The target is a VanZ family protein from Fusobacteriaceae, or possibly one domain of it. Its binding site is largely helical, a stretch of aliphatic and aromatic side chains interspersed with lysines and a few other polar groups.

Target sequence: MKRETTGKIILIIVFITAFWFSSKPANESAGQSGKVLVKMKLITKEDAALKTKKYLILSRSIRKAAHFSLYFTAGIGAFLATGSLKKSILIVFVMGGIDEFHQYFVPGRGAQFTDVLIDTLGGTAGAAAVKLAIGKKINK

The starting design is an 85-residue minibinder with three helices: SEEEKMKKFQKKYFIEAFEFLTDLIDIASDPDISDEDIVEILKEFLNFQLEMAKYFPKTPELKTLMEFLEKFLDILEDIEEELKN

Here is the predicted structure of the unmutated complex.
Amino acid sequence: MKRETTGKIILIIVFITAFWFSSKPANESAGQSGKVLVKMKLITKEDAALKTKKYLILSRSIRKAAHFSLYFTAGIGAFLATGSLKKSILIVFVMGGIDEFHQYFVPGRGAQFTDVLIDTLGGTAGAAAVKLAIGKKINK
Amino acid sequence: SEEEKMKKFQKKYFIEAFEFLTDLIDIASDPDISDEDIVEILKEFLNFQLEMAKYFPKTPELKTLMEFLEKFLDILEDIEEELKN
């Protein structure tokens, strides 16, 4: 029960977080990524100001990585909540689909349904990791 | 205004999607959920998306999305038939 409740809380937090990030117009999301990249010293402030090719590629990459990481966490939550890899994949797929459909309505964002697959892969990896970790520590 | 309508729709979509997800999580916690139940849940999800799509201006992008969702439903119905046999 505590494991199940923890999993549900994780799923709810991830859903709200993903929905909030997806509600940002594309230019605001790119700006946030650029600030992170400058702080990490991966690009210069000049790169971000001039919107160089380096800025554009890295900004998109860090957003994809953040999104993948978020859905990896969702997969952890889904497996804690259900105890089933199959059910975890279903939950993550539904979450990714909801998020991608929402992006269709956000200015400057296009829906890319291949992103649902990437989200599902991220979540599957998270669920599988937890399943293996729990199986090794608890398995009798 | 269009901006206000979009924000009102986003709020409506968030509320209904949140309810669908929480219902899904509760059903998925049931140890007796079958493959047939999973297919039915996926069909309900796709129908939910198709219903929400009706409230937006008909663009080529929306038309492509709706066609994809309808094809996915057709595939799920075929799978459902095979699971019953």

Every structure and every effect on binding described here is a computational prediction, with no measurement behind it. Each design makes one or two substitutions in the incumbent, the best binder so far, and is compared with it.

## Design 1: M6->P and F18->P

The binder with M6->P and F18->P is predicted to underperform the starting design by a wide margin. Originally, M6 rests on target F105, and F18 on target I12 and F15; the variant cannot be placed reliably. Both positions lie in helix 1, which proline probably distorts because it lacks a backbone NH. The effects of the two substitutions cannot be separated.

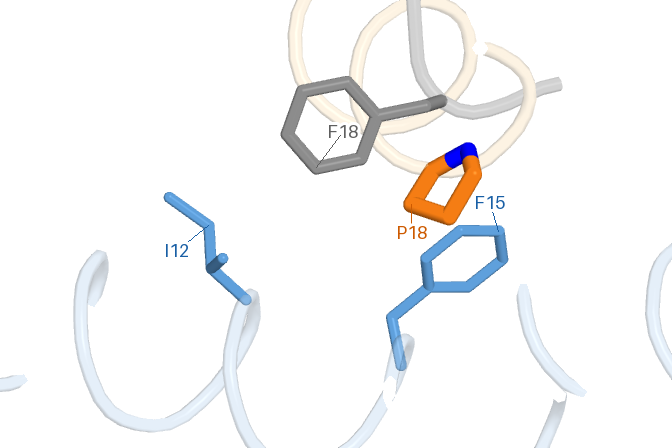
F18->P beside target I12 and F15, with the variant laid onto the earlier design's pose; the old side chain is gray, the new one orange and the target's residues blue. These views use one predicted model apiece and draw its polar contacts as dashes; the text counts only contacts that most of the models share.

## Design 2: T22->L

T22->L, when placed in the incumbent, leaves predicted binding about where it was. The helix 1 threonine has no consistent contact with the target, whereas leucine reaches target I12. The pairing is chemically suitable but brings no evident benefit, and threonine stays.

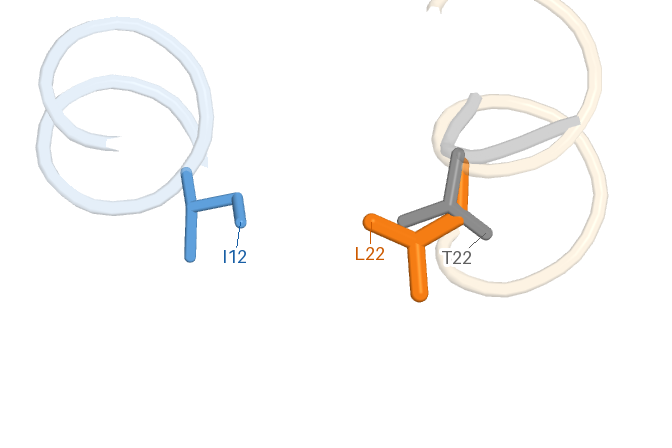
T22->L shown with target I12.

## Design 3: F45->L and F56->D

For F45->L with F56->D, the model expects binding to fall. In the incumbent, F45 of helix 2 covers target V94, G97 and I98, while the loop residue F56 lies against target F105. The variant's position on the target is uncertain. Leucine offers less surface than phenylalanine, and aspartate brings charge to a nonpolar contact, so either could be responsible. Neither is kept.

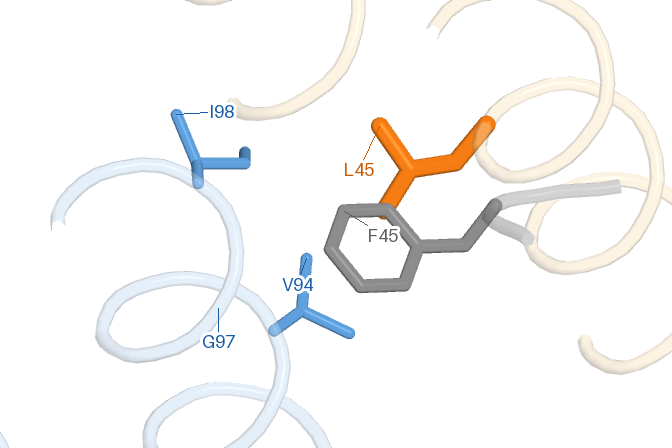
F45->L shown with target V94, G97 and I98.

## Design 4: Y13->W

The binder with Y13->W is predicted to fall far short of the incumbent. From helix 1, Y13 nestles among target F19, I98, F101 and H102 and hydrogen-bonds to the I98 backbone. With tryptophan, no dependable arrangement emerges. The larger ring, lacking the hydroxyl, probably cannot reproduce tyrosine's combination of shape and polar contact.

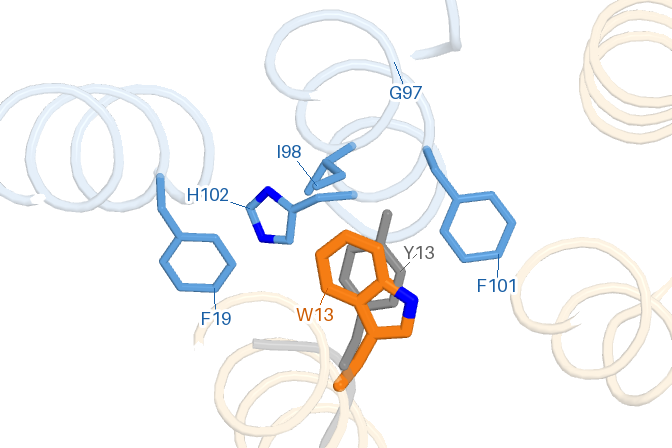
Y13->W shown with target F19, G97, I98, F101 and H102.

## Design 5: I33->F

I33->F shifts predicted binding favorably. In the loop after helix 1, isoleucine touches only target K87. Phenylalanine keeps that contact and extends to target L90, which binder I41 now meets as well. A broad ring suits both leucine and the hydrocarbon stem of lysine, and fuller coverage of this patch plausibly explains the gain. This design becomes the incumbent.

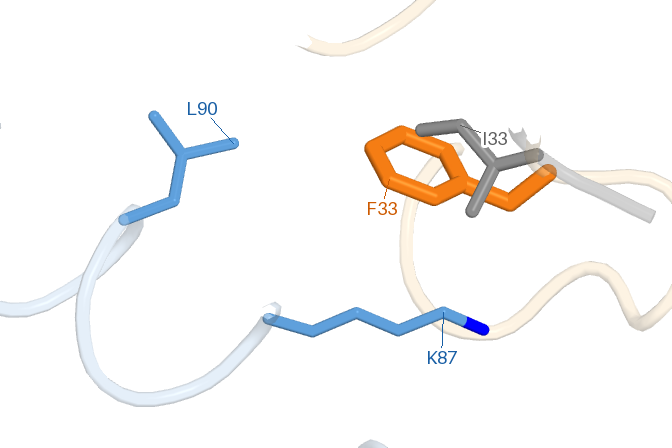
I33->F shown with target K87 and L90.

## Design 6: I38->T and E61->R

For I38->T with E61->R, the model expects binding to rise. In helix 2, I38 contacts target K86 and L90, while the smaller threonine retains only L90. In helix 3, E61 merely grazes target Y104, whereas arginine lies against it. Arginine's long chain and flat guanidinium group suit an aromatic neighbor, but neither substitution is tested alone, so the credit belongs to the pair. Both are carried forward.

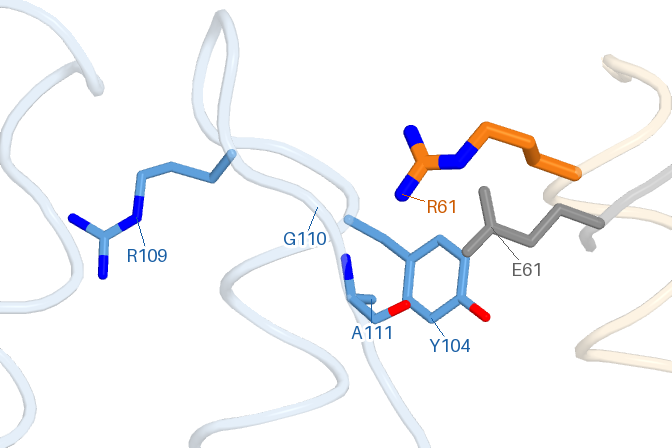
E61->R shown with target Y104, R109, G110 and A111.

## Design 7: F18->W and D30->Y

The binder with F18->W and D30->Y is predicted roughly to match the incumbent. Tryptophan keeps the contacts with target I12 and F15 and adds I16. Loop position 30 still hydrogen-bonds to target K87 through its own backbone, which requires no particular side chain. Elsewhere, binder R61 gains a backbone hydrogen bond to target Y104, and binder S29 loses its bond to the target A81 backbone. These changes may offset one another, and the incumbent stands.

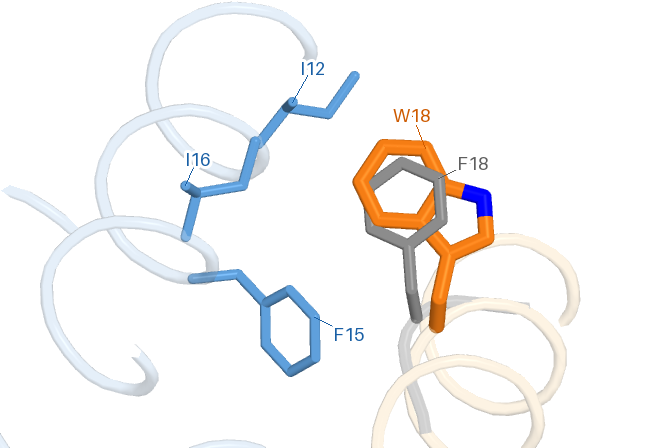
F18->W shown with target I12, F15 and I16.

## Design 8: L62->V

L62->V, when placed in the incumbent, moves predicted binding in the favorable direction. The helix 3 leucine has no persistent target contact at this stage, and valine only brushes target F105. Its neighbors change more: binder R61 gains a backbone hydrogen bond to target Y104, and binder L65 settles against F105. The benefit therefore seems indirect, perhaps because a shorter side chain lets helix 3 seat better. The valine design is the new incumbent.

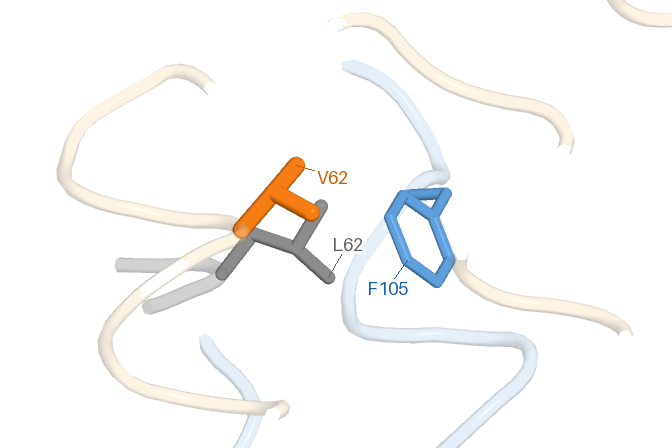
L62->V shown with target F105.

## Design 9: S29->D

For S29->D, the model expects binding to hold. At the end of helix 1, serine donates a hydrogen bond to the backbone of target A81. Aspartate cannot do so, and only skims target K8, A81 and K87, while binder D26 loses its salt bridge with K8. The contacts do not explain why these losses cost so little. Serine is retained.

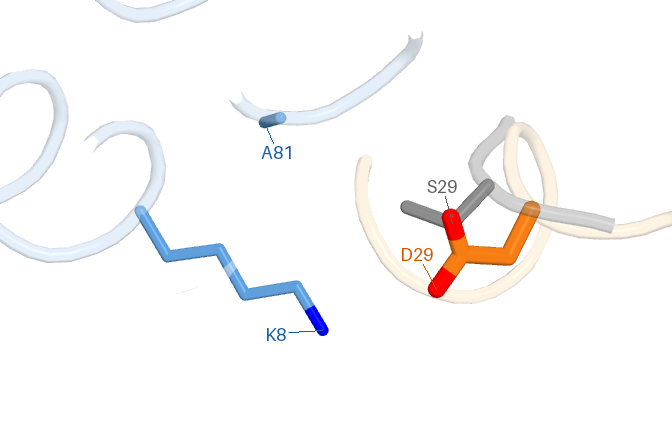
S29->D shown with target K8 and A81.

## Design 10: A28->V and S29->D

The binder with A28->V and S29->D is predicted to be on a par with the incumbent. Valine in helix 1 preserves alanine's packing and backbone hydrogen bond with target K87. D29 gives up serine's bond to A81 and this time forms a salt bridge with target K8, but binder D26 loses its own, so one acid simply replaces another. The backbone bond from binder D30 to K87 also disappears. Neither substitution is adopted.

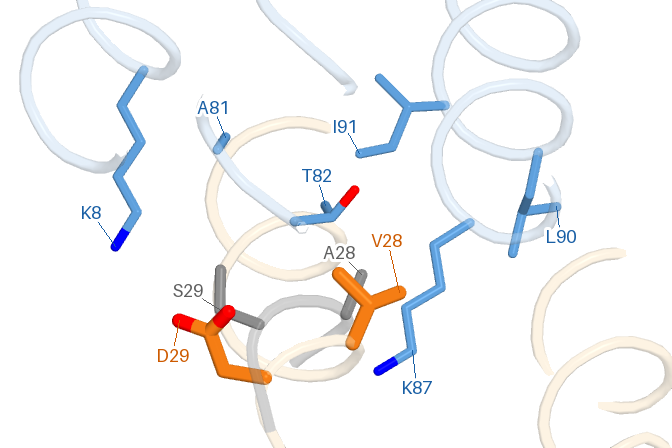
A28->V and S29->D shown with target K8, A81, T82, K87, L90 and I91.

## Design 11: Q49->V

Q49->V shifts predicted binding sharply for the worse. Glutamine reaches from helix 2 to hydrogen-bond with the backbone of target G97 and lies against F101; valine keeps only the F101 contact. Binder F9 and A53 also lose F101, and binder F72 loses target F93, although binder Y13 gains a bond to the target H102 backbone. The spread of losses suggests that a short, branched residue here unsettles the surrounding packing. Glutamine stays.

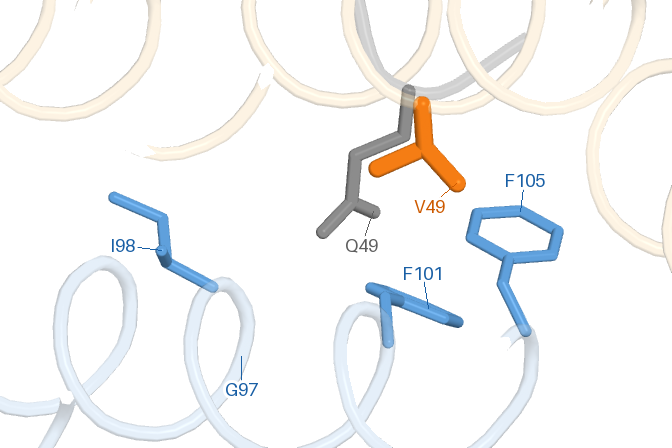
Q49->V shown with target G97, I98, F101 and F105.

## Design 12: F18->I

For F18->I, the model expects binding to stay much the same. Isoleucine meets target I12 and F15 just as phenylalanine does. Together with the tryptophan variant, this suggests that the patch accepts nonpolar side chains of several shapes. The incumbent is unchanged.

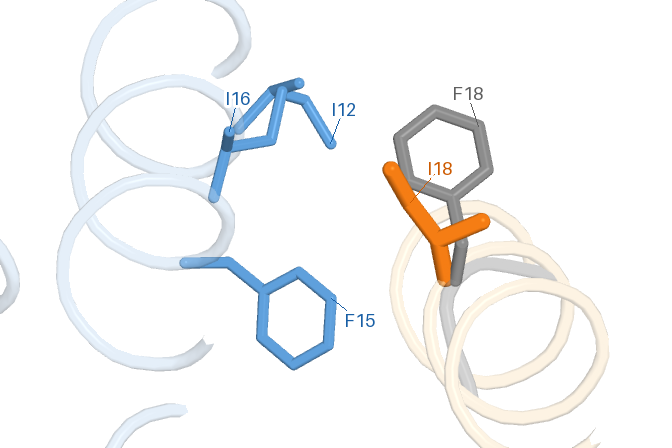
F18->I shown with target I12, F15 and I16.

## Design 13: A28->V

The binder with A28->V alone is predicted to do about as well as the incumbent. Valine again keeps alanine's contacts with target K87, while binder S29 and D30 lose their hydrogen bonds to the target. The added bulk finds no new partner, and those neighboring bonds appear to contribute little. Alanine remains.

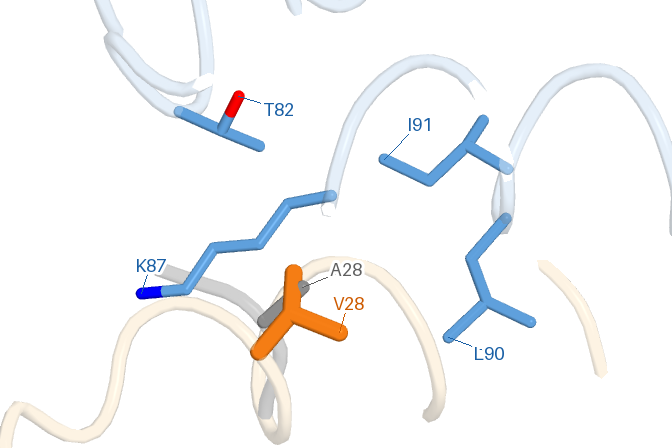
A28->V shown with target T82, K87, L90 and I91.

## Design 14: F56->V

F56->V leaves predicted binding essentially unchanged, and is not adopted. Valine still contacts target F105, so this loop position seems not to need a ring. Binder M6 moves from F105 to target P107, and binder Q10 gains packing with target H102 and V106. Binder F9 loses target F101, and Q49 loses its bond to G97, which suggests that this bond alone does not account for the cost of Q49->V.

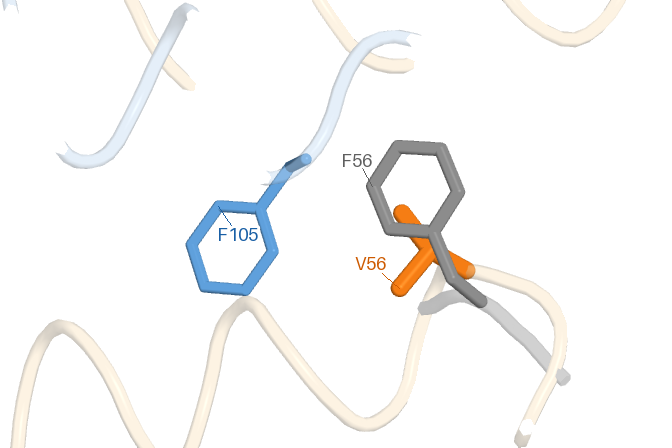
F56->V shown with target F105.

## Design 15: Y13->Q

For Y13->Q, the model expects binding to fall steeply. Tyrosine's contacts with target F19, I98, F101 and H102 give way to a complex with no well-defined arrangement. Glutamine can hydrogen-bond but has no ring, while tryptophan has a ring of different size and shape. The two results suggest that this pocket is closely matched to tyrosine, which is kept.

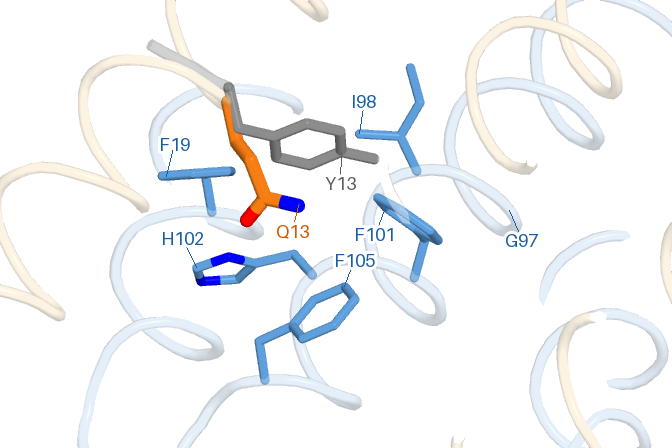
Y13->Q shown with target F19, G97, I98, F101, H102 and F105.

## Design 16: L42->F

The binder with L42->F is predicted to underperform the incumbent. Both side chains reach from helix 2 to target L90 and F93, but with phenylalanine present, binder F72 no longer contacts F93. The ring may crowd a space that leucine already fills adequately, so leucine stays.

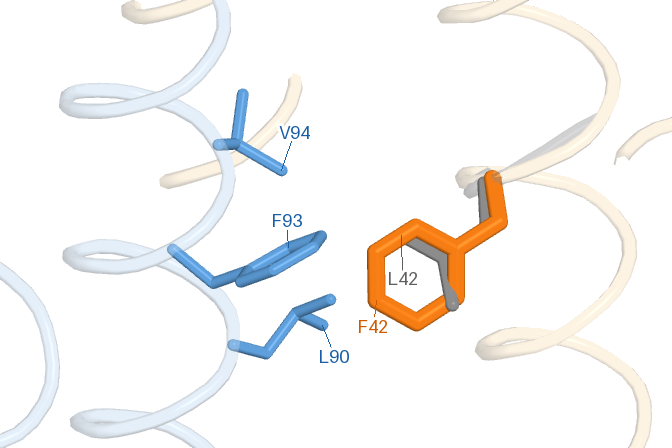
L42->F shown with target L90, F93 and V94.

## The resulting binder

Design 8 is the best overall. It carries I33->F, I38->T, E61->R and L62->V, has a confidently modelled interface, and is predicted to bind far better than the starting design.

Final sequence: SEEEKMKKFQKKYFIEAFEFLTDLIDIASDPDFSDEDTVEILKEFLNFQLEMAKYFPKTPRVKTLMEFLEKFLDILEDIEEELKN

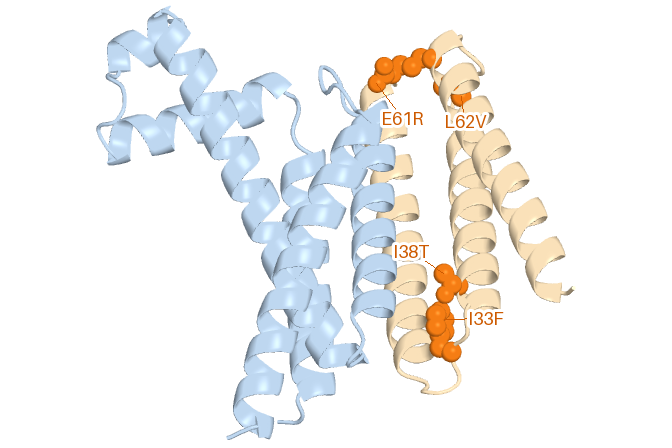
The whole final complex, with the target pale blue, the binder pale orange and the side chains that differ from the start as orange spheres.

## What the target wants

The predictions favor a broad nonpolar interface with a few precisely fitted residues. At its center, binder position 13 calls for tyrosine among target F19, I98, F101 and H102, and position 49 prefers long, polar glutamine to valine beside G97 and F101. Binder F45 covers the adjoining V94, G97 and I98, though its contribution is not isolated.

Around target K87 and L90, the model favors phenylalanine at binder position 33 and leucine at 42. Near target Y104 and F105, it favors valine at 62 and arginine at 61, the latter tested only together with threonine at 38. Positions 18 and 56 accept smaller nonpolar side chains, while the substitutions at 22, 28 and 29 offer no predicted advantage.

The changes to avoid, on these predictions, are replacing Y13, shortening Q49 to valine, enlarging L42 to phenylalanine, placing the pair of prolines in helix 1, and combining F45->L with F56->D. An added nonpolar contact is no guarantee of better predicted binding, and each substitution is best judged together with what it does to its neighbors.